# Binding the helices and loops of a Kineococcus acetyltransferase

An arginine sits on a loop of our target, a GCN5-related N-acetyltransferase from Kineococcus, offering both a positive charge and a long side chain to lean against. The site also takes in helical surfaces, a short stretch of strand and a histidine-bearing loop. We follow mutants of a 78-residue minibinder across this surface.

Target sequence: MEGDPVARPAVEVRDAGAGDIDVLMGLYASARFDQGQLRTATATVRARLLRALEHGEVQVLLASLGAQPAGYALITTSPLLPLGSSAGPSIEHLHVVPHLRRRGVGRALLRRAMLLAQADGADQVACTVLPGDREYTRYLARLGFAPVVVRRAVPLPVLRRRLAEGPPALAHTTDVVARRRSLRARLARAGAPGPGSPPAGVPTAS

Starting binder: DFKKDMKGLLKKIKKELEKLGYKVSNTKIDGNFIYLEVDGEKVWAIIYYEDNKLIALLFPRSKKSKLKLPFVEYKIKQ

Backbone model:
């Protein structure tokens, strides 16, 4: 009477290094396939991940079921808020290969992250959640994760265009006042010779 | 397209394994994975793009496997 242990293989979790880069690229591609973006510029991702691993900028946990790679967690140690909440590990990417889900892989990765936080003296673990990932959000909520920050981003070309656009109604009025001030400033300076070029060494404040 | 690329890669995986003396059967493509049997053992491949290539990393399902699985690249024509 022997039970079949194949139905319950143990999840193994270890630190990944630069020697694991090909496995990590395969697991990353699995995550991108779920998002419909399998054919992205992977050479750039590879180079960035290699550099980050070699310089200790990230820590990657690699999970396996038997000999099969099953998932990863990419972890940084940067604080979520610059001056506020406690520092600790932040899981920036957590992925479990779809056909190996519900086998404890996600929990094993989170348990290892908890142990890292404890070893570092941190009192919390953070996760970054993509918008619309309802399953991951619910999973984390059941484990006690709560939202703490919203990060907003804009592509530079979009921001550049928006800042060049004036307010529809007020832009005209502002332009007239600015033009009059500029003209008056130029006329006032005509009475005192200025330097030729503007000084290049003065950094513009934010 | 991705489907055609994956079929070409599968053919190359079969050829490389057959060069090593293995018998390949029961192949299936699912997402960026390929499942196959190599001398009756279950094997899967994780597939990703790198530049103009598909890279296949082959793993046996069992830790006790004695298979010597090759690294396989498949060059994609643009």
């Amino acid at each position: 009477m022997e039970g079949d242990p194949v139905a319950r293989p143990a999840v193994e979790v270890r630190d990944a290094g630069a020697g694991d880069i090909d496995v990590l690229m395969g697991l990353y591609a699995s995550a991108r396939f779920d998002q419909g973006q399998l054919r992205t510029a992977t050479a750039t991702v590879r180079a960035r991940l290699l550099r980050a691993l070699e310089h200790g900028e990230v820590q990657v946990l690699l999970a396996s079921l038997g000999a099969q790679p099953a998932g990863y967690a990419l972890i940084t140690t940067s604080p979520l808020l610059p001056l506020g909440s406690s520092a600790g590990p932040s899981i920036e990417h957590l992925h479990v290969v779809p056909h190996l889900r519900r086998r404890g892989v996600g929990r094993a990765l989170l348990r290892r992250a908890m142990l890292l936080a404890q070893a570092d003296g941190a009192d919390q673990v953070a996760c970054t959640v993509l918008p619309g990932d309802r399953e991951y959000t619910r999973y984390l909520a059941r484990l006690g994760f709560a939202p703490v920050v919203v990060r907003r981003a804009v592509p530079l070309p979009v921001l550049r265009r928006r800042l060049a656009e004036g307010p529809p109604a007020l832009a005209h009025t502002t332009d007239v006042v600015a033009r009059r001030r500029s003209l008056r400033a130029r006329l006032a300076r005509a009475g005192a010779p200025g330097p030729g070029s503007p000084p290049a060494g003065v950094p513009t404040a934010s | 397209d991705f489907k055609k690329d994956m079929k070409g890669l599968l053919k190359k995986i079969k050829k490389e394994l057959e060069k090593l003396g293995y018998k390949v059967s029961n192949t299936k493509i699912d997402g960026n994975f390929i499942y196959l049997e190599v001398d009756g053992e279950k094997v899967w491949a994780i597939i990703y793009y790198e530049d103009n290539k598909l890279i296949a990393l082959l793993f046996p399902r069992s830790k006790k496997s004695k298979l010597k699985l090759p690294f396989v690249e498949y060059k994609i024509k643009q």

All structures and outcomes here are computed predictions, and none is measured in an experiment. Each mutant is made from, and compared with, the best design so far, called the working design.

## The binder's loops

It would seem that N32Q with K63R leaves predicted affinity for the target lower. In the starting binder, N32 rests against target S30 and L38, while K63 forms a salt bridge with target E12 and lies against G66 and A67. Both edits are conservative, yet the mutant cannot be placed reliably on the target, and we cannot tell which edit is responsible.

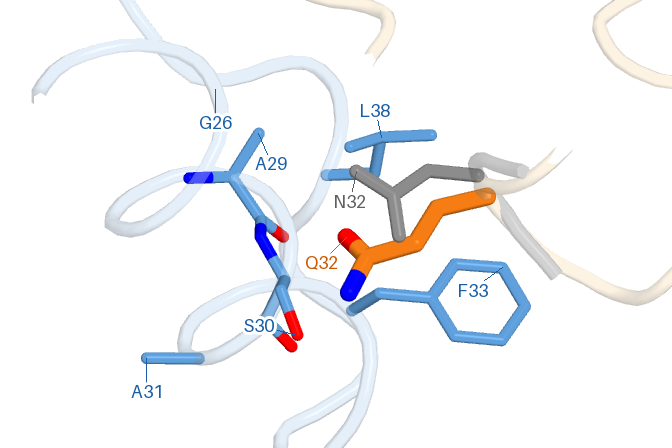
N32Q is overlaid on the earlier pose near target S30 and L38, with the old side chain gray, the new one orange and target residues blue. Each close-up shows one of several predicted models, with close polar atoms joined by dashes; the description keeps to bonds found in a majority of the models.

K63P on the target: probable impairment of predicted binding. Proline cannot pair with target E12, and it also restricts the backbone of the binder's loop. Either effect could matter, but the modelled position is too uncertain to decide.

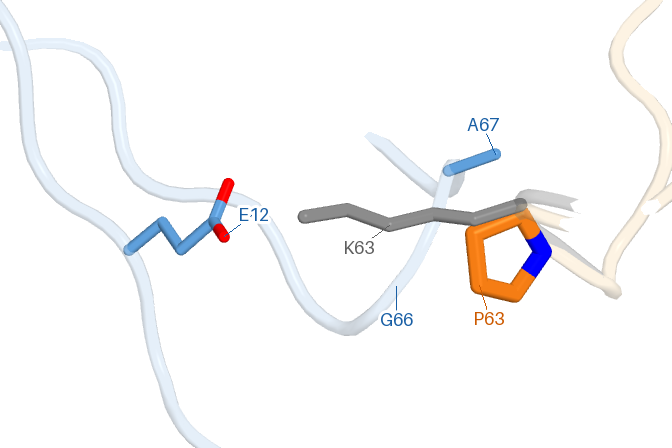
K63P is overlaid on the earlier pose beside target E12, G66 and A67.

Within the binder, F2Y with K63H decreases predicted affinity. F2, in the first helix, originally touches target F33 and L38. Tyrosine adds a hydroxyl there, while histidine at 63 is shorter than lysine and mostly uncharged. No dependable complex emerges to show their contacts, and the start remains the working design.

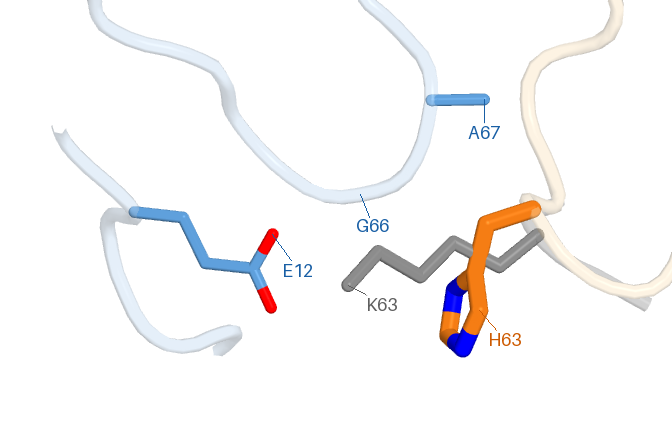
K63H is overlaid on the earlier pose beside target E12, G66 and A67.

## Around target R39 and D22

It would seem that Y49E leaves predicted affinity much higher. The tyrosine, on the binder's third strand, lies against target L38 and R39 and hydrogen bonds to R39. Glutamate gives up L38 but makes a salt bridge with R39, and the backbone hydrogen bond to target T42 persists. A complementary charge probably suits this arginine better than a ring does. We carry Y49E forward.

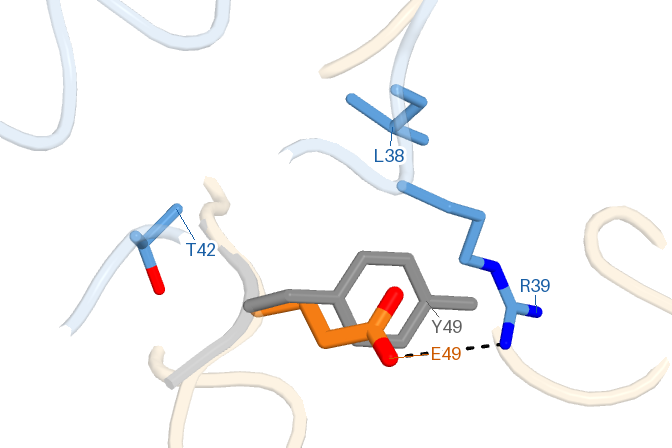
Y49E is shown with target L38, R39 and T42.

F71K on the target: probable large improvement in predicted binding. The phenylalanine, in a binder loop, has no lasting partner on the target, whereas lysine forms a salt bridge with target D22. Binder R61 also no longer sits close to the like charge of target R103. Both electrostatic changes may help, and F71K joins the working design.

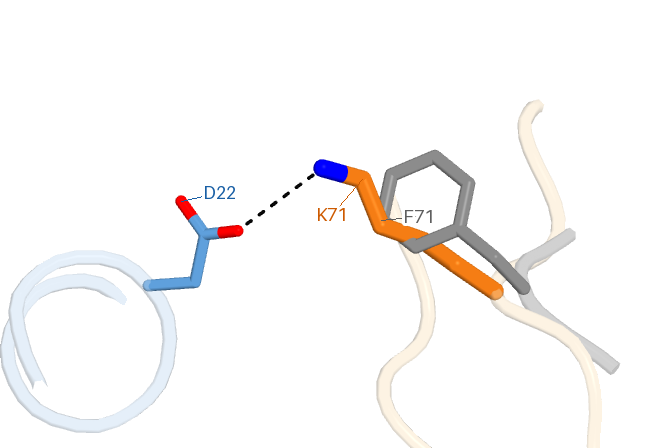
F71K is shown with target D22.

Within the binder, L57V sharply decreases predicted affinity. Leucine, on the fourth strand, covers target D22 and V23, but the shorter valine reaches only D22. Binder R61 also loses its backbone hydrogen bond with target A67, and binder K71 comes near the positive target R46. Leucine's fit may help seat its neighbors, and we keep it.

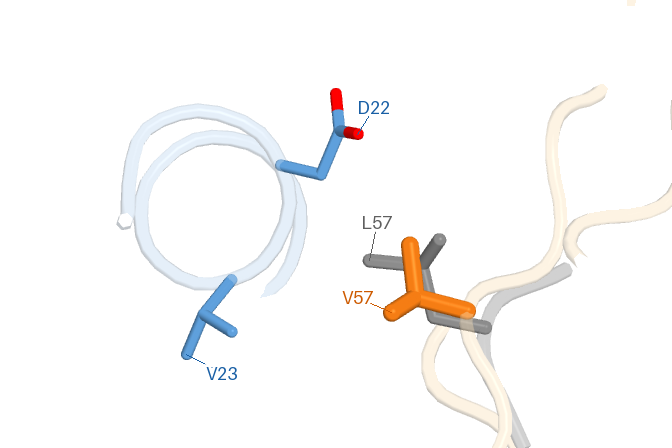
L57V is shown with target D22 and V23.

It would seem that D5W leaves predicted affinity about where it was. Aspartate on the binder's first helix forms a salt bridge with target R39, and tryptophan leans on that arginine instead. The new packing may offset the lost charge pair. D5 stays.

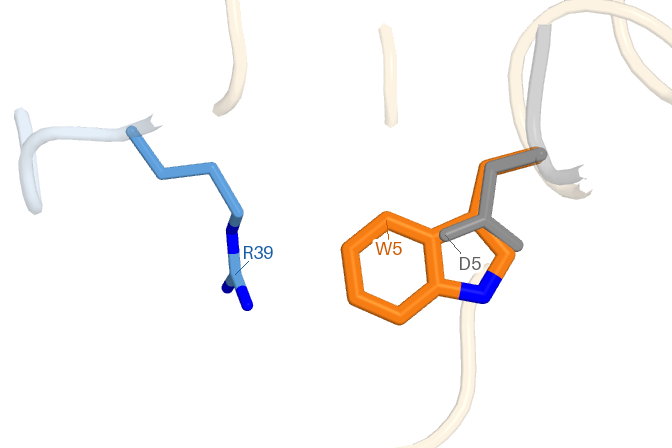
D5W is shown with target R39.

## Along the target helix from D22 to F33

N32W on the target: probably a wash for predicted binding. The binder's loop trades contact with target S30 for contact with target A29 and F33. The larger nonpolar surface brings no evident advantage, so we retain N32.

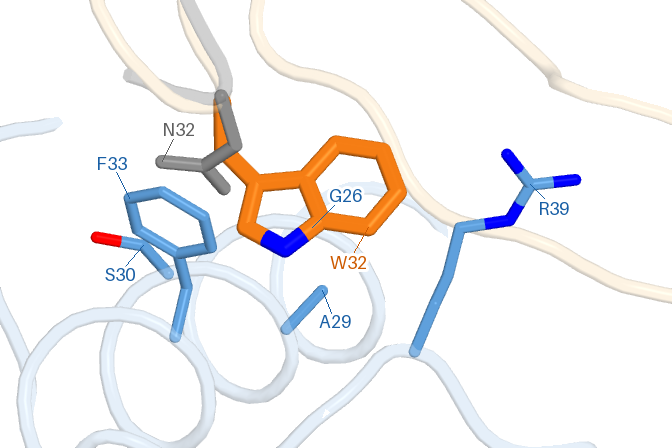
N32W is shown with target A29, S30 and F33.

Within the binder, L57N greatly decreases predicted affinity. Asparagine hydrogen bonds to the backbone of target D22 but gives up leucine's packing against D22 and V23, and binder K71 again approaches target R46. A polar bond appears to be a poor substitute for the nonpolar fit.

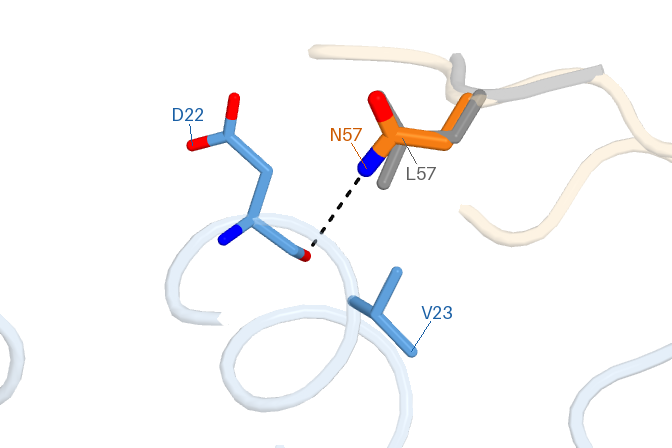
L57N is shown with target D22 and V23.

It would seem that I46P leaves predicted affinity much lower. Isoleucine touches target G26 and P69, while proline keeps only G26. Binder W44 also parts from target L100. Proline lacks the amide hydrogen used in strand pairing, so it may distort the third strand as well as reduce packing.

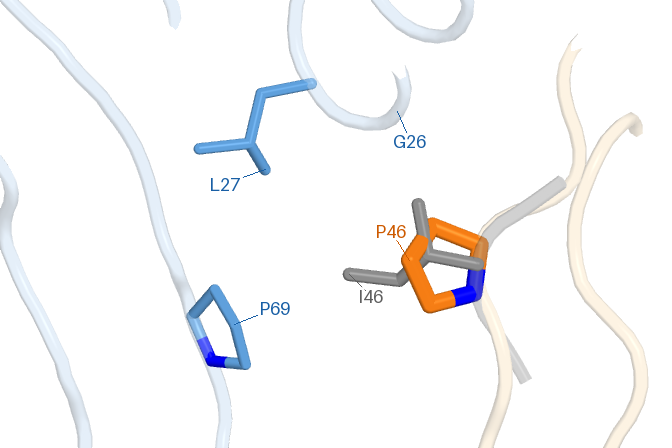
I46P is shown with target G26, L27 and P69.

L57I on the target: probable severe impairment of predicted binding. Isoleucine holds on to target D22 but loses V23, and binder I46 shifts from target P69 to L27. Isoleucine matches leucine in size but branches closer to the backbone, which suggests that shape matters here. The working design still carries only Y49E and F71K.

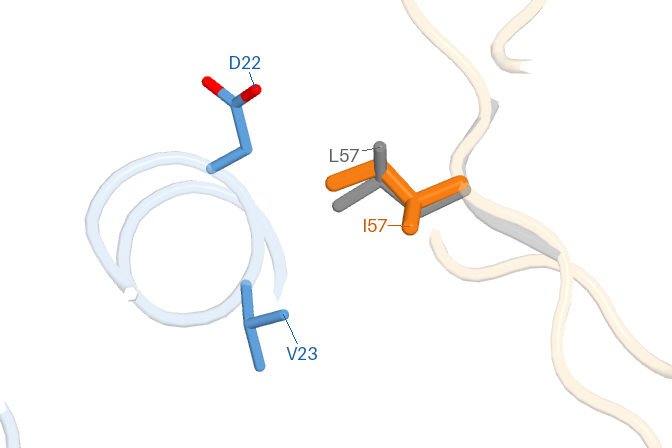
L57I is shown with target D22 and V23.

## Across the binder's strands

Within the binder, F33L with R61E increases predicted affinity. Binder F33 lies against target S30, V97 and H99, whereas leucine touches P98. Position 61 exchanges a backbone hydrogen bond with target A67 for one to Q68, against which it also rests.

Elsewhere, binder N32 gains a hydrogen bond to the backbone of target A29, and binder E49 and E50 gain bonds to target T42, although some packing on target L100 and V23 is lost. The binder may be settling into a better position overall. We cannot credit either edit alone, and both are carried forward.

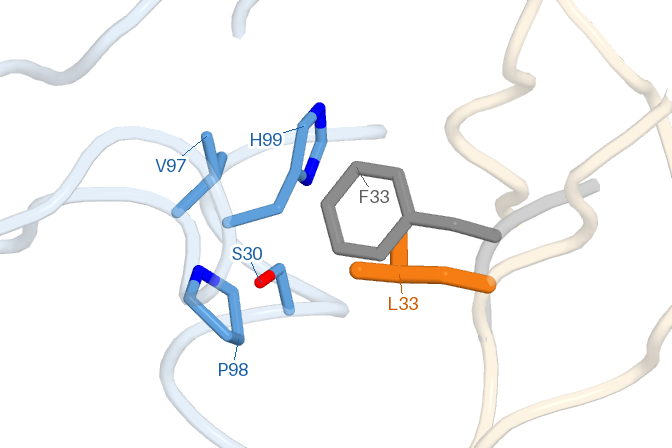
F33L is shown with target S30, V97, P98 and H99.

It would seem that E61A with K71E leaves predicted affinity far lower. Alanine loses the contacts with target Q68 and only grazes A67. Glutamate at 71 cannot pair with the negative target D22 and finds no steady partner, and the newly gained bonds to target T42 disappear. The charge reversal is a plausible cause, given F71K, but this mutant does not isolate it.

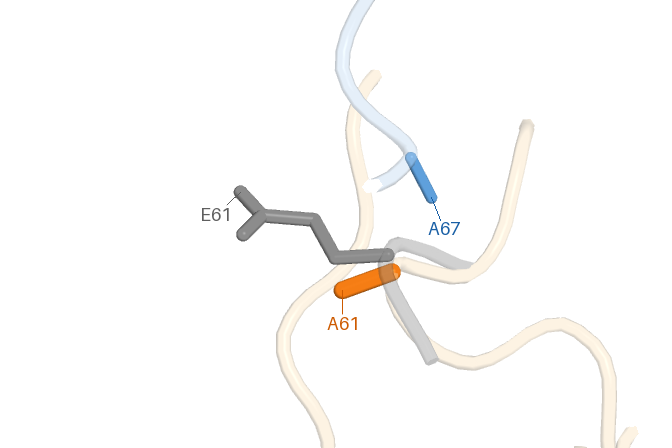
E61A is shown near target A67, with the old binder overlaid on the new pose.

E49T with E61K on the target: probable large impairment of predicted binding. Threonine keeps a backbone hydrogen bond to target T42 but loses the backbone-to-backbone bond there and the salt bridge with R39. Lysine at 61 still touches target Q68, while its backbone bonds to A67. Losing the R39 pairing may be costly, although either edit could contribute. Neither is kept.

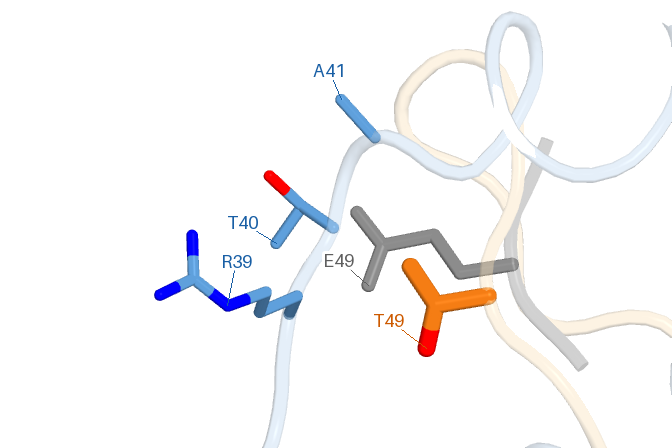
E49T is shown with target R39, T40 and A41.

Within the binder, E50H decreases predicted affinity. Glutamate hydrogen bonds to target T42 and the backbone of A43, and forms a salt bridge with R46. Histidine merely rests against R46, and binder Y48 loses its hydrogen bond to that arginine. A carboxylate seems better suited to linking these groups at the start of the target helix, so E50 stays.

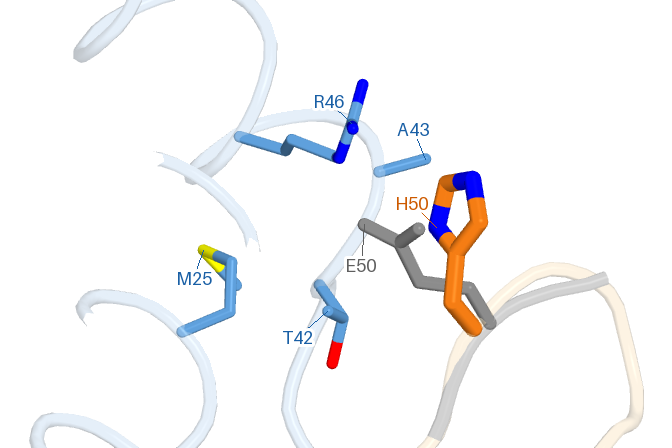
E50H is shown with target T42, A43 and R46.

It would seem that L57K leaves predicted affinity much lower. Lysine touches target D22 and V23 just as leucine does, so the local contacts do not explain the result. Farther away, binder N32 and E50 lose hydrogen bonds to target A29 and T42, and binder L33 leaves target P98. Perhaps a long, charged side chain disturbs how the binder sits. We keep L57.

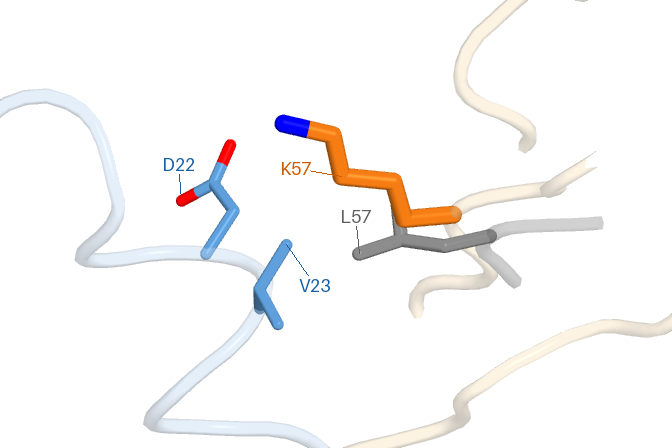
L57K is shown with target D22 and V23.

E61F on the target: probably a wash for predicted binding. Phenylalanine leans on target H99 in place of Q68, but the backbone hydrogen bond to Q68 remains. This suggests that a negative charge is not essential at position 61. The working design keeps E61.

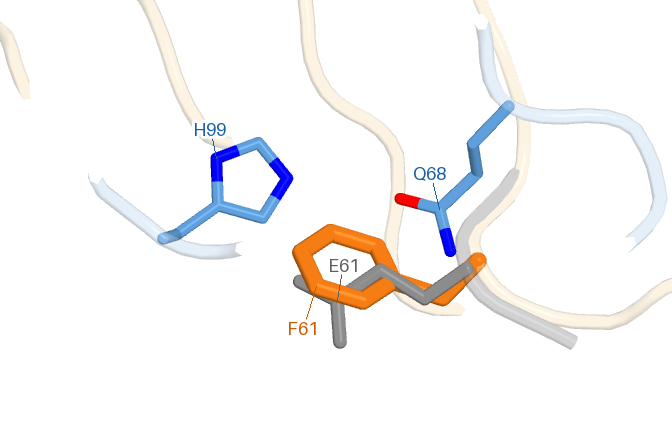
E61F is shown with target Q68 and H99.

## The interface as a whole

The best design of the series carries F33L, Y49E, R61E and F71K. It is predicted to bind far better than the start, and its interface is modelled with confidence.

Final binder: DFKKDMKGLLKKIKKELEKLGYKVSNTKIDGNLIYLEVDGEKVWAIIYEEDNKLIALLFPESKKSKLKLPKVEYKIKQ

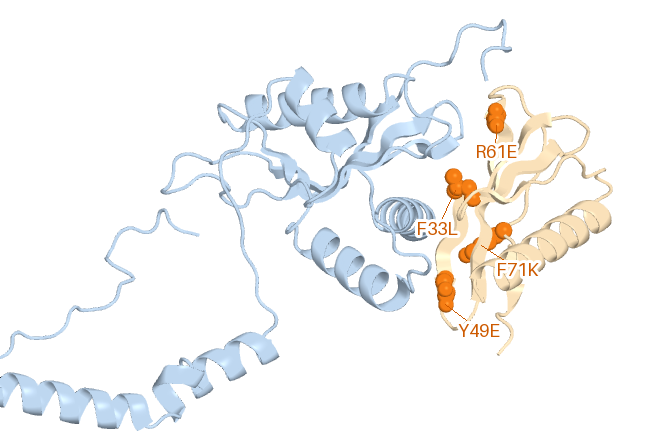
The final complex shows the target in pale blue and the binder in pale orange, with side chains that differ from the start as orange spheres.

The predictions favor a binder that complements the target's charges: glutamate at 49 for target R39, glutamate at 50 for target R46 and T42, and lysine at 71 for target D22. Against the helix bearing target V23 and G26, they favor nonpolar side chains that fit closely, with isoleucine at 46 and specifically leucine at 57.

Aromatic residues supply much of the remaining modelled interface. Binder F2 meets target F33 and L38, binder Y35 and W44 meet target H99, binder Y48 bridges target D22 and R46, and binder F59 covers target Q68 and P69. None of these is varied alone, so their importance is inferred from contacts. Binder positions 5, 32 and 61 each tolerate an aromatic replacement without clear gain.

The predictions disfavor proline at 46 or 63, histidine at 50, and beta-branched, polar or charged replacements at 57. They also go against the paired edits that remove the salt bridge at 49 or 71.